The starting design was a 125-residue nanobody modelled against a eukaryotic acylphosphatase. All structures and binding effects described here were computed, and none was measured in an experiment.

Target sequence: MAARKALMSVDYEVFGRVQGVFFRKYTWKKALELKLVGWVKNTKKNTVVGQVQGEKSNVERMKEWLTRTGSPSSRIERCVFSNEINIPTLNFKSFEIVRK

Starting nanobody sequence: EVQLLESGGGLVQPGGSLRLSCAASGRTFSTYNMGWFRQAPGKGREFVATINVNGNSTYYGDSVKGRFTISRDNSKNTAYLQMNSLRAEDTAVYYCAAVSPRFGFTALPSAYEYWGQGTQVTVSS

A model of the two together, with the target as the first chain:
């Protein structure tokens, strides 16, 4: 059996033109591609927030995507990461788009 | 639907301790994860700590890890923040907040649905 890789959790908030541009849908697609779990939500202050959990290398790739890429029609001005910690087990079974 | 009221703030010397309380009224306290945030003048709200509905999982911001302890007593509808080894940089208004467990543990103020009015903590010699 291969050794287990470190699991990481990170919260994020993305600023810019990130609502009304399918940002949550593309975040969900990218999370699935990188085998990450967690959630993503629009806020009333026009940001996108969420949490991703998974293998450290894939979480780092997700952080890069959230900072530099986003959805095709988005324009990311700033992305803030917080609560970046190692975790023993995943806290979610899937990645969810939170619509409320 | 949930009203939160912080208490226990005040003036304390560096190295001292304070215990903050967050009394909940309204809907069922035991169905929410609880968090503490703080805001110093001119800064945004900084994550301090969070605790799950059962009280058996906690997470802390890096600046308070090892010094602060979050707890809860669901029978009293109250969350607590024990603050030890206080420093001048801990001076802030401290807020308690409630969030649906569907968001797991989160340090994002934007995820928290209900907020208290805050209690001032001042650490000064």
């Amino acid at each position: 059996m291969a050794a287990r890789k470190a699991l990481m959790s990170v919260d994020y908030e993305v600023f810019g033109r990130v609502q009304g541009v399918f940002f949550r849908k593309y975040t969900w697609k990218k999370a699935l591609e990188l085998k990450l779990v967690g959630w993503v939500k629009n806020t009333k202050k026009n940001t996108v927030v969420g949490q991703v959990q998974g293998e450290k290398s894939n979480v780092e790739r997700m952080k890069e995507w959230l900072t530099r890429t986003g959805s095709p029609s988005s324009r990311i001005e700033r992305c803030v990461f917080s609560n970046e910690i190692n975790i023993p087990t995943l806290n979610f079974k899937s990645f969810e788009i939170v619509r409320k | 639907e949930v009203q939160l009221l912080e208490s226990g703030g005040g003036l304390v010397q560096p190295g001292g301790s304070l215990r903050l309380s967050c009394a909940a009224s309204g809907r069922t306290f035991s169905t929410y994860n609880m968090g503490w945030f703080r805001q110093a003048p001119g800064k945004g709200r900084e994550f301090v700590a969070t605790i799950n509905v059962n009280g058996n999982s906690t997470y802390y911001g890096d600046s308070v890890k090892g010094r602060f302890t979050i707890s809860r007593d669901n029978s009293k509808n109250t969350a607590y923040l024990q603050m030890n080894s206080l420093r001048a940089e801990d001076t802030a208004v401290y807020y308690c907040a409630a969030v649906s467990p569907r968001f797991g543990f989160t340090a994002l103020p934007s995820a928290y649905e209900y907020w208290g009015q805050g209690t001032q903590v001042t650490v000064s010699s």

Residues are numbered sequentially along each chain, not by an antibody scheme. The binder made most of its contacts through its CDR3 loop. The backbones of Phe103, Phe105 and Ala107 were hydrogen-bonded to the target's strand residues Trp39, Gln51 and Asp11, respectively, and Leu108 lay across the target's Asp11, Tyr12, Val49 and Gly50. Among the loop's polar side chains, Arg102 formed a salt bridge with the target's Glu96, while Thr106 and Ser110 made hydrogen bonds to its Asp11 and Lys45. From CDR2, Tyr59 rested on the target's Ile85. Each mutant was built on the best design so far and compared with it.

Relative to the starting design, proline in place of Ala107 made a poorer predicted binder. The alanine had touched the target's Asn83 and bonded to Asp11 through its backbone, but the mutant could not be placed reliably. Proline lacks an amide hydrogen and restricts the backbone, either of which could have upset that bond.

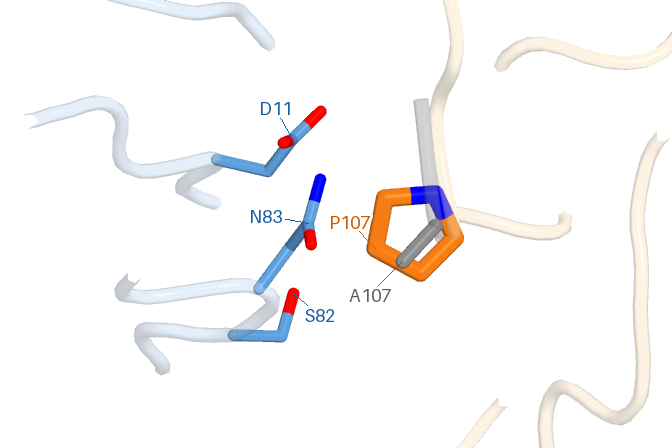
Proline in place of Ala107 near the target's Asp11, Ser82 and Asn83, with the old side chain gray, the new one orange and target residues blue. Here and below, any dashes link polar atoms that lie close in one sampled model; the text follows the consensus of the predictions, so the two can differ.

The calculations indicated that arginine in place of Thr106 strongly disfavored complex formation. Threonine had hydrogen-bonded to the target's Asp11, whereas the mutant had no dependable binding position. Arginine complements an aspartate's charge, but it was probably too long for this spot.

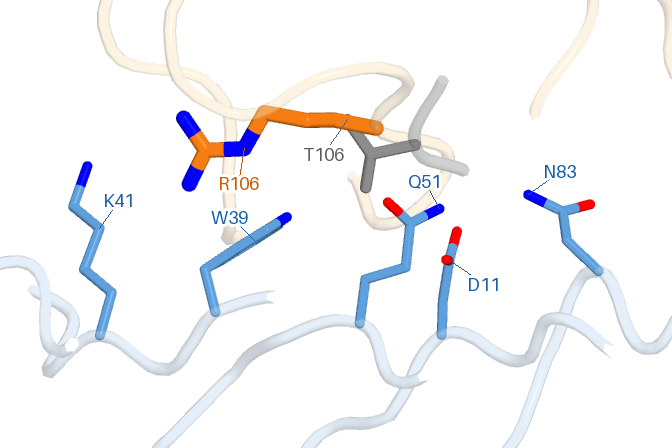
Arginine in place of Thr106, with the target's Asp11, Trp39 and Lys41.

With arginine in place of Phe103, predicted binding fell sharply. The ring had lain against the target's Trp39, Lys41 and Val98, and no convincing complex emerged without it. A positive charge likely suited neither the nonpolar surface nor the nearby lysine.

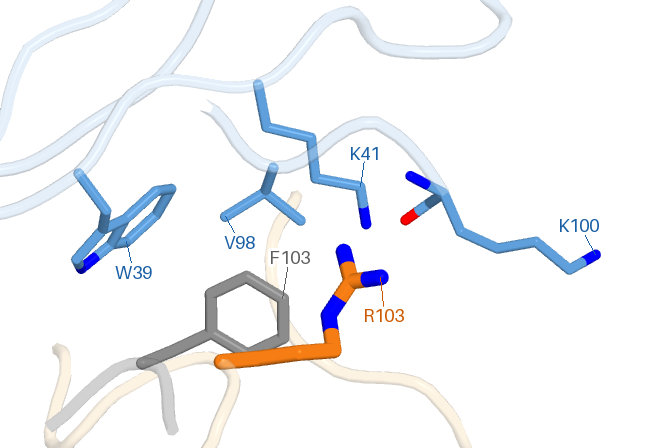
Arginine in place of Phe103, laid onto the earlier design's pose beside the target's Trp39, Lys41 and Val98.

A mutant combining glycine in place of Arg102, tyrosine in place of Gly104 and proline in place of Leu108 showed a large loss of predicted affinity. Its placement was uncertain. The substitutions removed the salt bridge partner of the target's Glu96, added bulk beside its Phe92 and replaced the leucine covering its Val49, so the blame could not be apportioned.

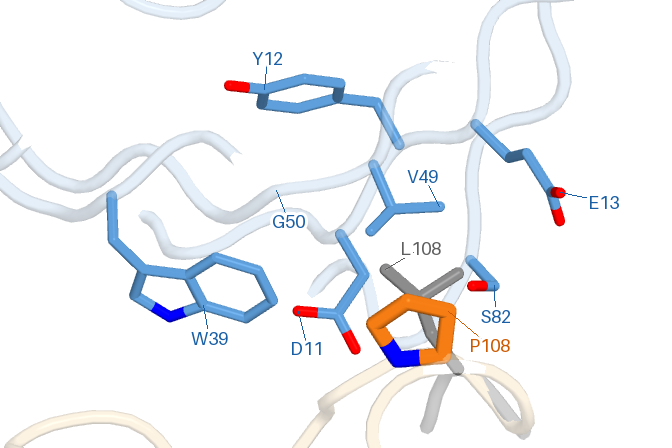
Proline in place of Leu108, laid onto the earlier design's pose near the target's Asp11, Tyr12 and Val49.

Leucine in place of Phe103 gave stronger predicted binding, and this mutant became the best design so far. It kept the backbone bond to the target's Trp39 and the contacts with Trp39 and Val98, but no longer reached Lys41. A smaller hydrophobic side chain apparently fitted more comfortably. Elsewhere in this model, Arg102 now leaned on the target's Val98, Ser110 bonded to its Glu13, and Tyr59 bonded to its Asn83.

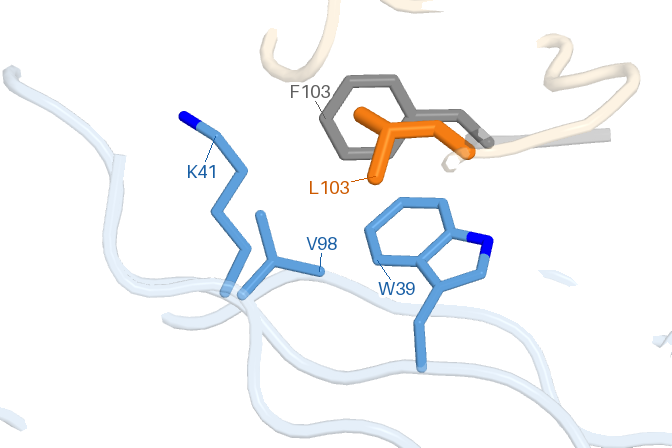
Leucine in place of Phe103, with the target's Trp39, Lys41 and Val98.

Arginine in place of Tyr59, tyrosine in place of Leu103 and alanine in place of Gly104 were together flagged for a loss of predicted affinity. Arg59 still touched the target's Ile85 but lost the bond to Asn83. Tyr103 kept the leucine's contacts, and Ala104 settled against the target's Phe92, which glycine had only grazed. That closer contact did not secure a gain, and no single substitution could be held responsible.

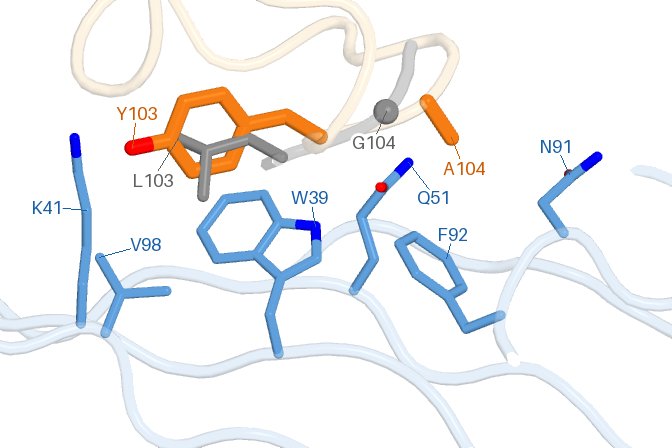
Tyrosine in place of Leu103 and alanine in place of Gly104, with the target's Trp39, Phe92 and Val98.

Glutamate in place of Ala107 made a far poorer predicted binder than the best design so far. The backbone bond to the target's Asp11 and the contact with Asn83 both survived, so the contacts alone did not explain it. Repulsion between the new carboxylate and Asp11 is a reasonable inference.

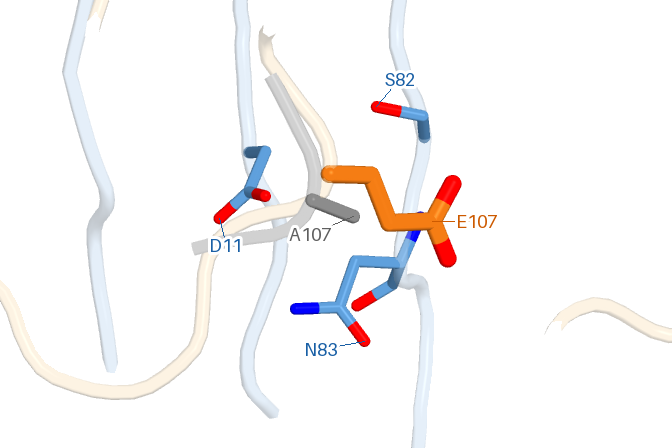
Glutamate in place of Ala107, with the target's Asp11, Ser82 and Asn83.

Tyrosine in place of Leu103, this time alone, was calculated to weigh heavily against complex formation. Leucine had fitted against the target's Trp39 and Val98, but this mutant found no trustworthy position. Like arginine, tyrosine is long and ends in a polar group, which this patch seemed to tolerate badly. The penalty had been milder in the preceding triple mutant, so context evidently mattered.

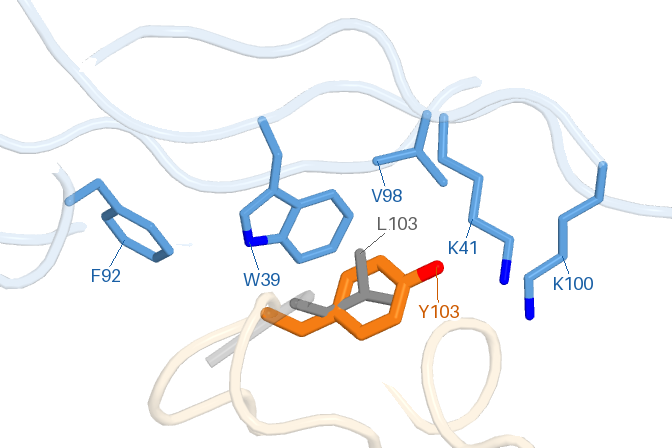
Tyrosine in place of Leu103, with the target's Trp39, Lys41 and Val98.

Phenylalanine in place of Leu108 sent predicted binding steeply down. The ring still touched the target's Asp11 and Tyr12, but left Val49 for Glu13, Val80, Phe81 and Ser82, and the binder's Thr106 lost its bond to Asp11. It was probably too bulky for the leucine's seat, and touching more of the target did not mean fitting it better.

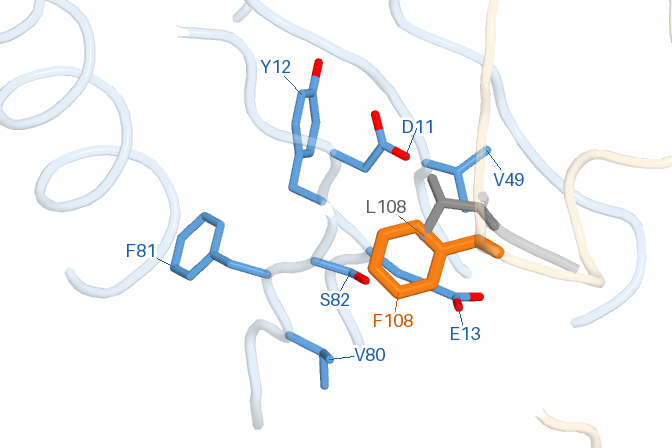
Phenylalanine in place of Leu108, with the target's Asp11, Tyr12, Val49 and Phe81.

Combining asparagine in place of Gly104, leucine in place of Thr106 and asparagine in place of Ser110 led to a large predicted affinity loss. The model could not settle on a complex. The hydroxyls that had bonded to the target's Asp11 and Glu13 were gone and a flexible glycine was replaced, but these effects could not be separated.

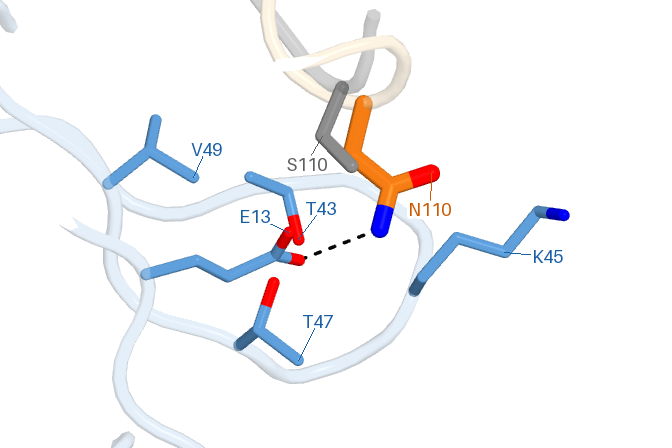
Asparagine in place of Ser110, with the target's Glu13, Thr43 and Lys45.

Glycine in place of Leu108 was predicted to bind much more weakly than the best design so far. No side chain remained to cover the target's Asp11, Tyr12 and Val49, and the binder's position became uncertain. Together with phenylalanine, this suggested that the site needed filling, but only by a moderately sized group.

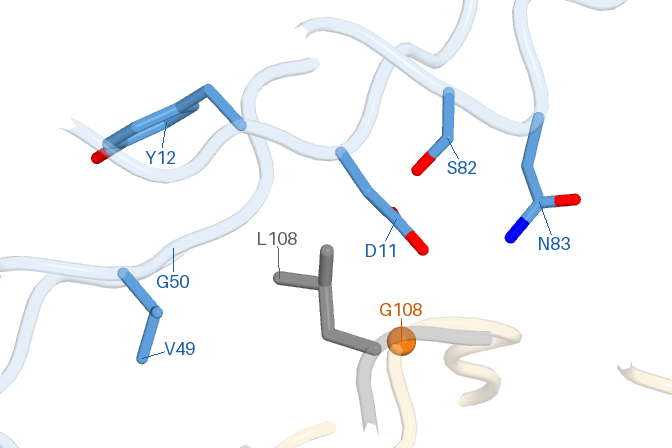
Glycine in place of Leu108, with the target's Asp11, Tyr12 and Val49.

For isoleucine in place of Arg102, the model signalled essentially no change in affinity, and arginine stayed. Arginine had leaned on the target's Val98, while isoleucine only brushed Trp39 and Phe92. This position seemed to contribute little, despite its salt bridge in the starting design.

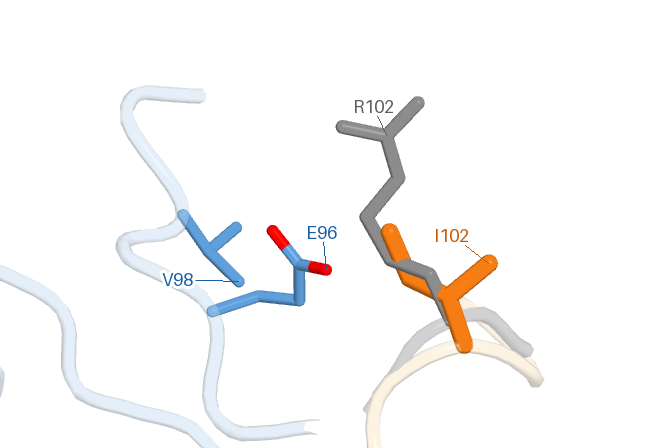
Isoleucine in place of Arg102, with the target's Glu96 and Val98.

Leucine in place of Ala107 made a roughly equivalent predicted binder and was not kept. The backbone bond to the target's Asp11 and the contact with Asn83 were unchanged. Since a larger neutral residue was tolerated, glutamate's penalty looked more like a matter of charge than of size.

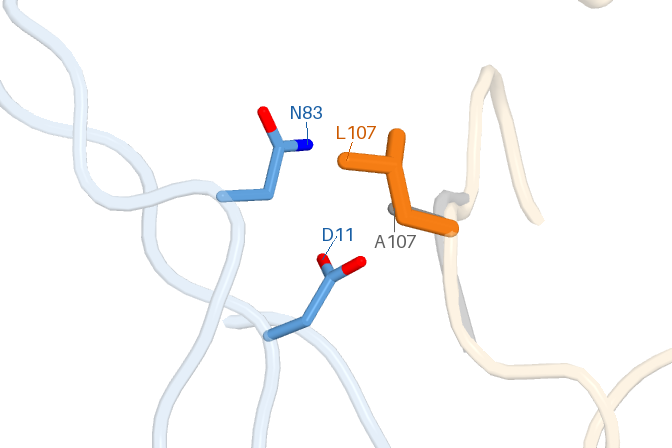
Leucine in place of Ala107, with the target's Asp11 and Asn83.

The calculations found isoleucine in place of Leu108 about neutral for complex formation, so leucine remained. Isoleucine covered the same target residues, Asp11, Tyr12 and Val49, as suits a similarly sized aliphatic group. The binder's Thr106 lost its bond to Asp11 with no evident net cost.

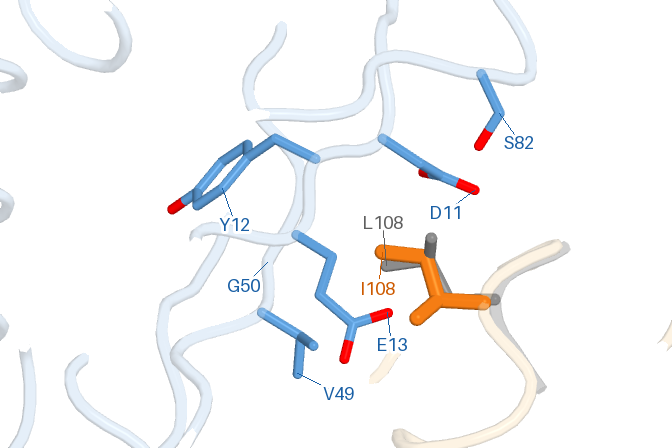
Isoleucine in place of Leu108, with the target's Asp11, Tyr12 and Val49.

With asparagine in place of Thr106, predicted binding went down. The hydrogen bond to the target's Asp11 gave way to simple contact with Asp11 and Trp39, and the binder's Leu108 gained contact with the target's Ser82. Because that bond had just proved dispensable, threonine's compact, branched shape may have mattered more.

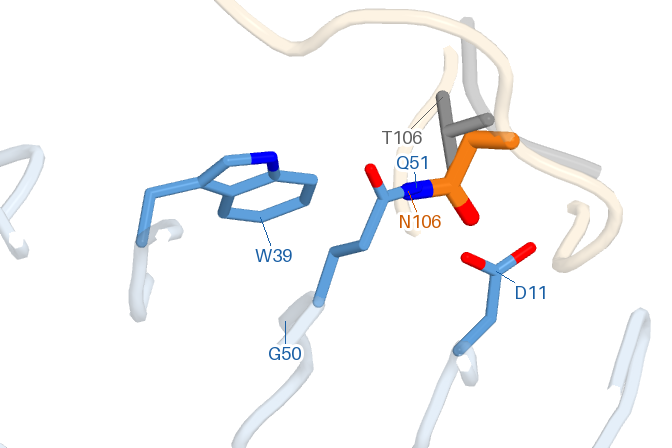
Asparagine in place of Thr106, with the target's Asp11, Trp39 and Gln51.

Glutamine in place of Tyr59 brought a gain in predicted affinity and was carried forward. It preserved the hydrogen bond to the target's Asn83 while giving up the ring's close contact with Asn83 and Ile85. A flexible, neutral amide may have made that bond more easily, though the contacts did not establish why it helped.

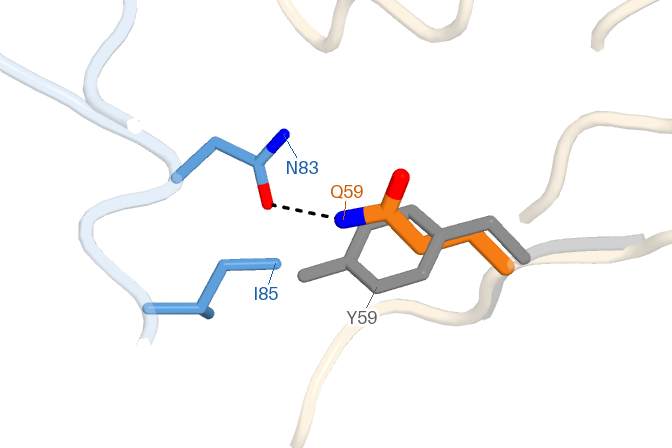
Glutamine in place of Tyr59, with the target's Asn83 and Ile85.

Leucine in place of Ser110 was weaker in predicted binding than the best design so far. It lay against the target's Thr43, as serine had, and reached Lys45, but could not hydrogen-bond to Glu13. The binder's Ala111 also met the target's Trp39. In this setting, the added nonpolar contact apparently did not repay the lost bond.

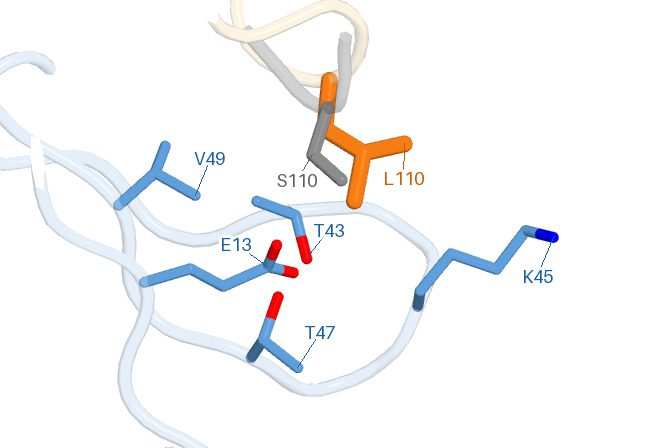
Leucine in place of Ser110, with the target's Glu13, Thr43 and Lys45.

Leucine in place of Phe105 registered as a predicted affinity gain and joined the best design so far. Both residues met the target through a backbone bond to Gln51, while the binder's Gln59 now also touched the target's Ile85. The benefit may have been indirect, perhaps through the loop's shape, since the side chain's own contacts offered no explanation.

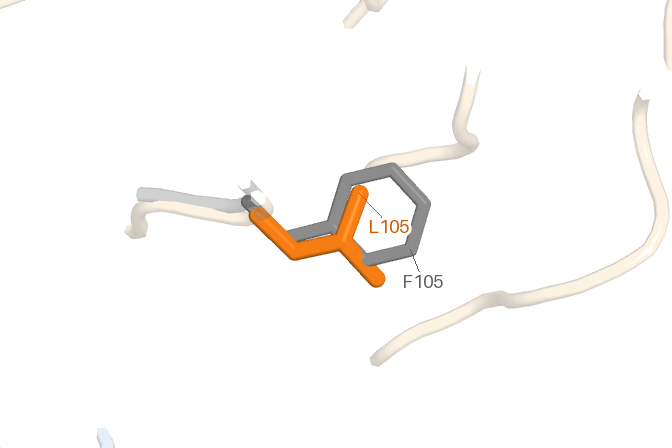
Leucine in place of Phe105, with no target residue close enough to be drawn.

Together, serine in place of Ala107, valine in place of Leu108 and leucine in place of Ser110 made a better predicted binder, and all were kept. Ser107 retained alanine's contacts and added hydrogen bonds to the target's Asp11 and Ser82. Val108 stayed on the target's Asp11 and Val49 but left Tyr12, and Leu110 exchanged the Glu13 bond for contact with Thr43 and Lys45. The binder's Thr106 released Asp11 and, along with Ala111, came against the target's Trp39. Serine's new bonds are an attractive explanation, but no mutant isolated them. Leu110 had been unfavorable by itself in an earlier background, so it either depended on the other changes or was outweighed by them.

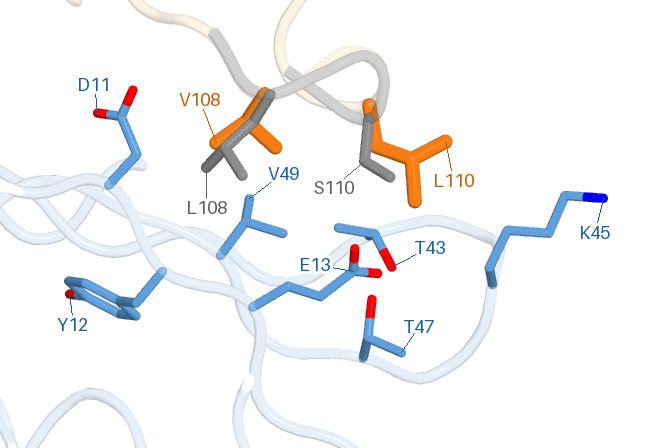
Valine in place of Leu108 and leucine in place of Ser110, with the target's Asp11, Thr43, Lys45 and Val49.

This mutant was the best overall, carrying Gln59, Leu103, Leu105, Ser107, Val108 and Leu110. Its predicted binding was far better than the starting design's, and its interface was modelled with confidence, with Arg102 again paired with the target's Glu96.

Final nanobody sequence: EVQLLESGGGLVQPGGSLRLSCAASGRTFSTYNMGWFRQAPGKGREFVATINVNGNSTQYGDSVKGRFTISRDNSKNTAYLQMNSLRAEDTAVYYCAAVSPRLGLTSVPLAYEYWGQGTQVTVSS

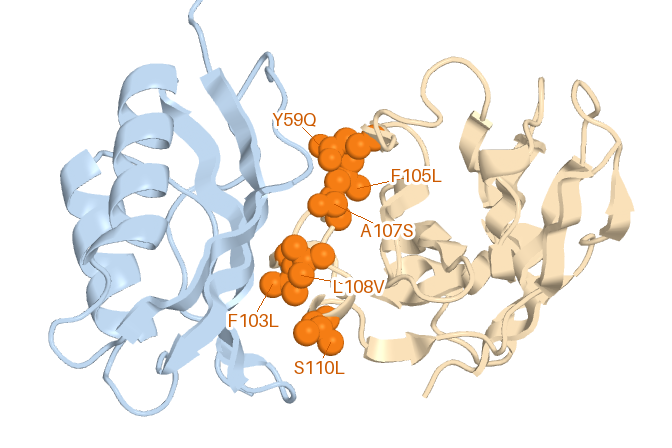
The whole final complex, with the target pale blue, the binder pale orange and the side chains that differ from the start as orange spheres.

For this target, the predictions favor a CDR3 held by backbone hydrogen bonds from binder positions 103, 105 and 107 to the target's Trp39, Gln51 and Asp11. They favor medium-sized aliphatic side chains at the main contact points: leucine at 103 against the target's Trp39 and Val98, and leucine, isoleucine or, in the final combination, valine at 108 over its Val49. Position 107 suits an uncharged residue that leaves the backbone free to bond, with serine able to reach the target's Asp11 and Ser82. Threonine is preferred at 106, leucine at 105, and glutamine at 59 facing the target's Asn83. Position 102 appears more permissive, and the choice at 110 may depend on its neighbors. The predictions argue against arginine or tyrosine at 103, arginine or asparagine at 106, proline or a negative charge at 107, and either phenylalanine or glycine at 108.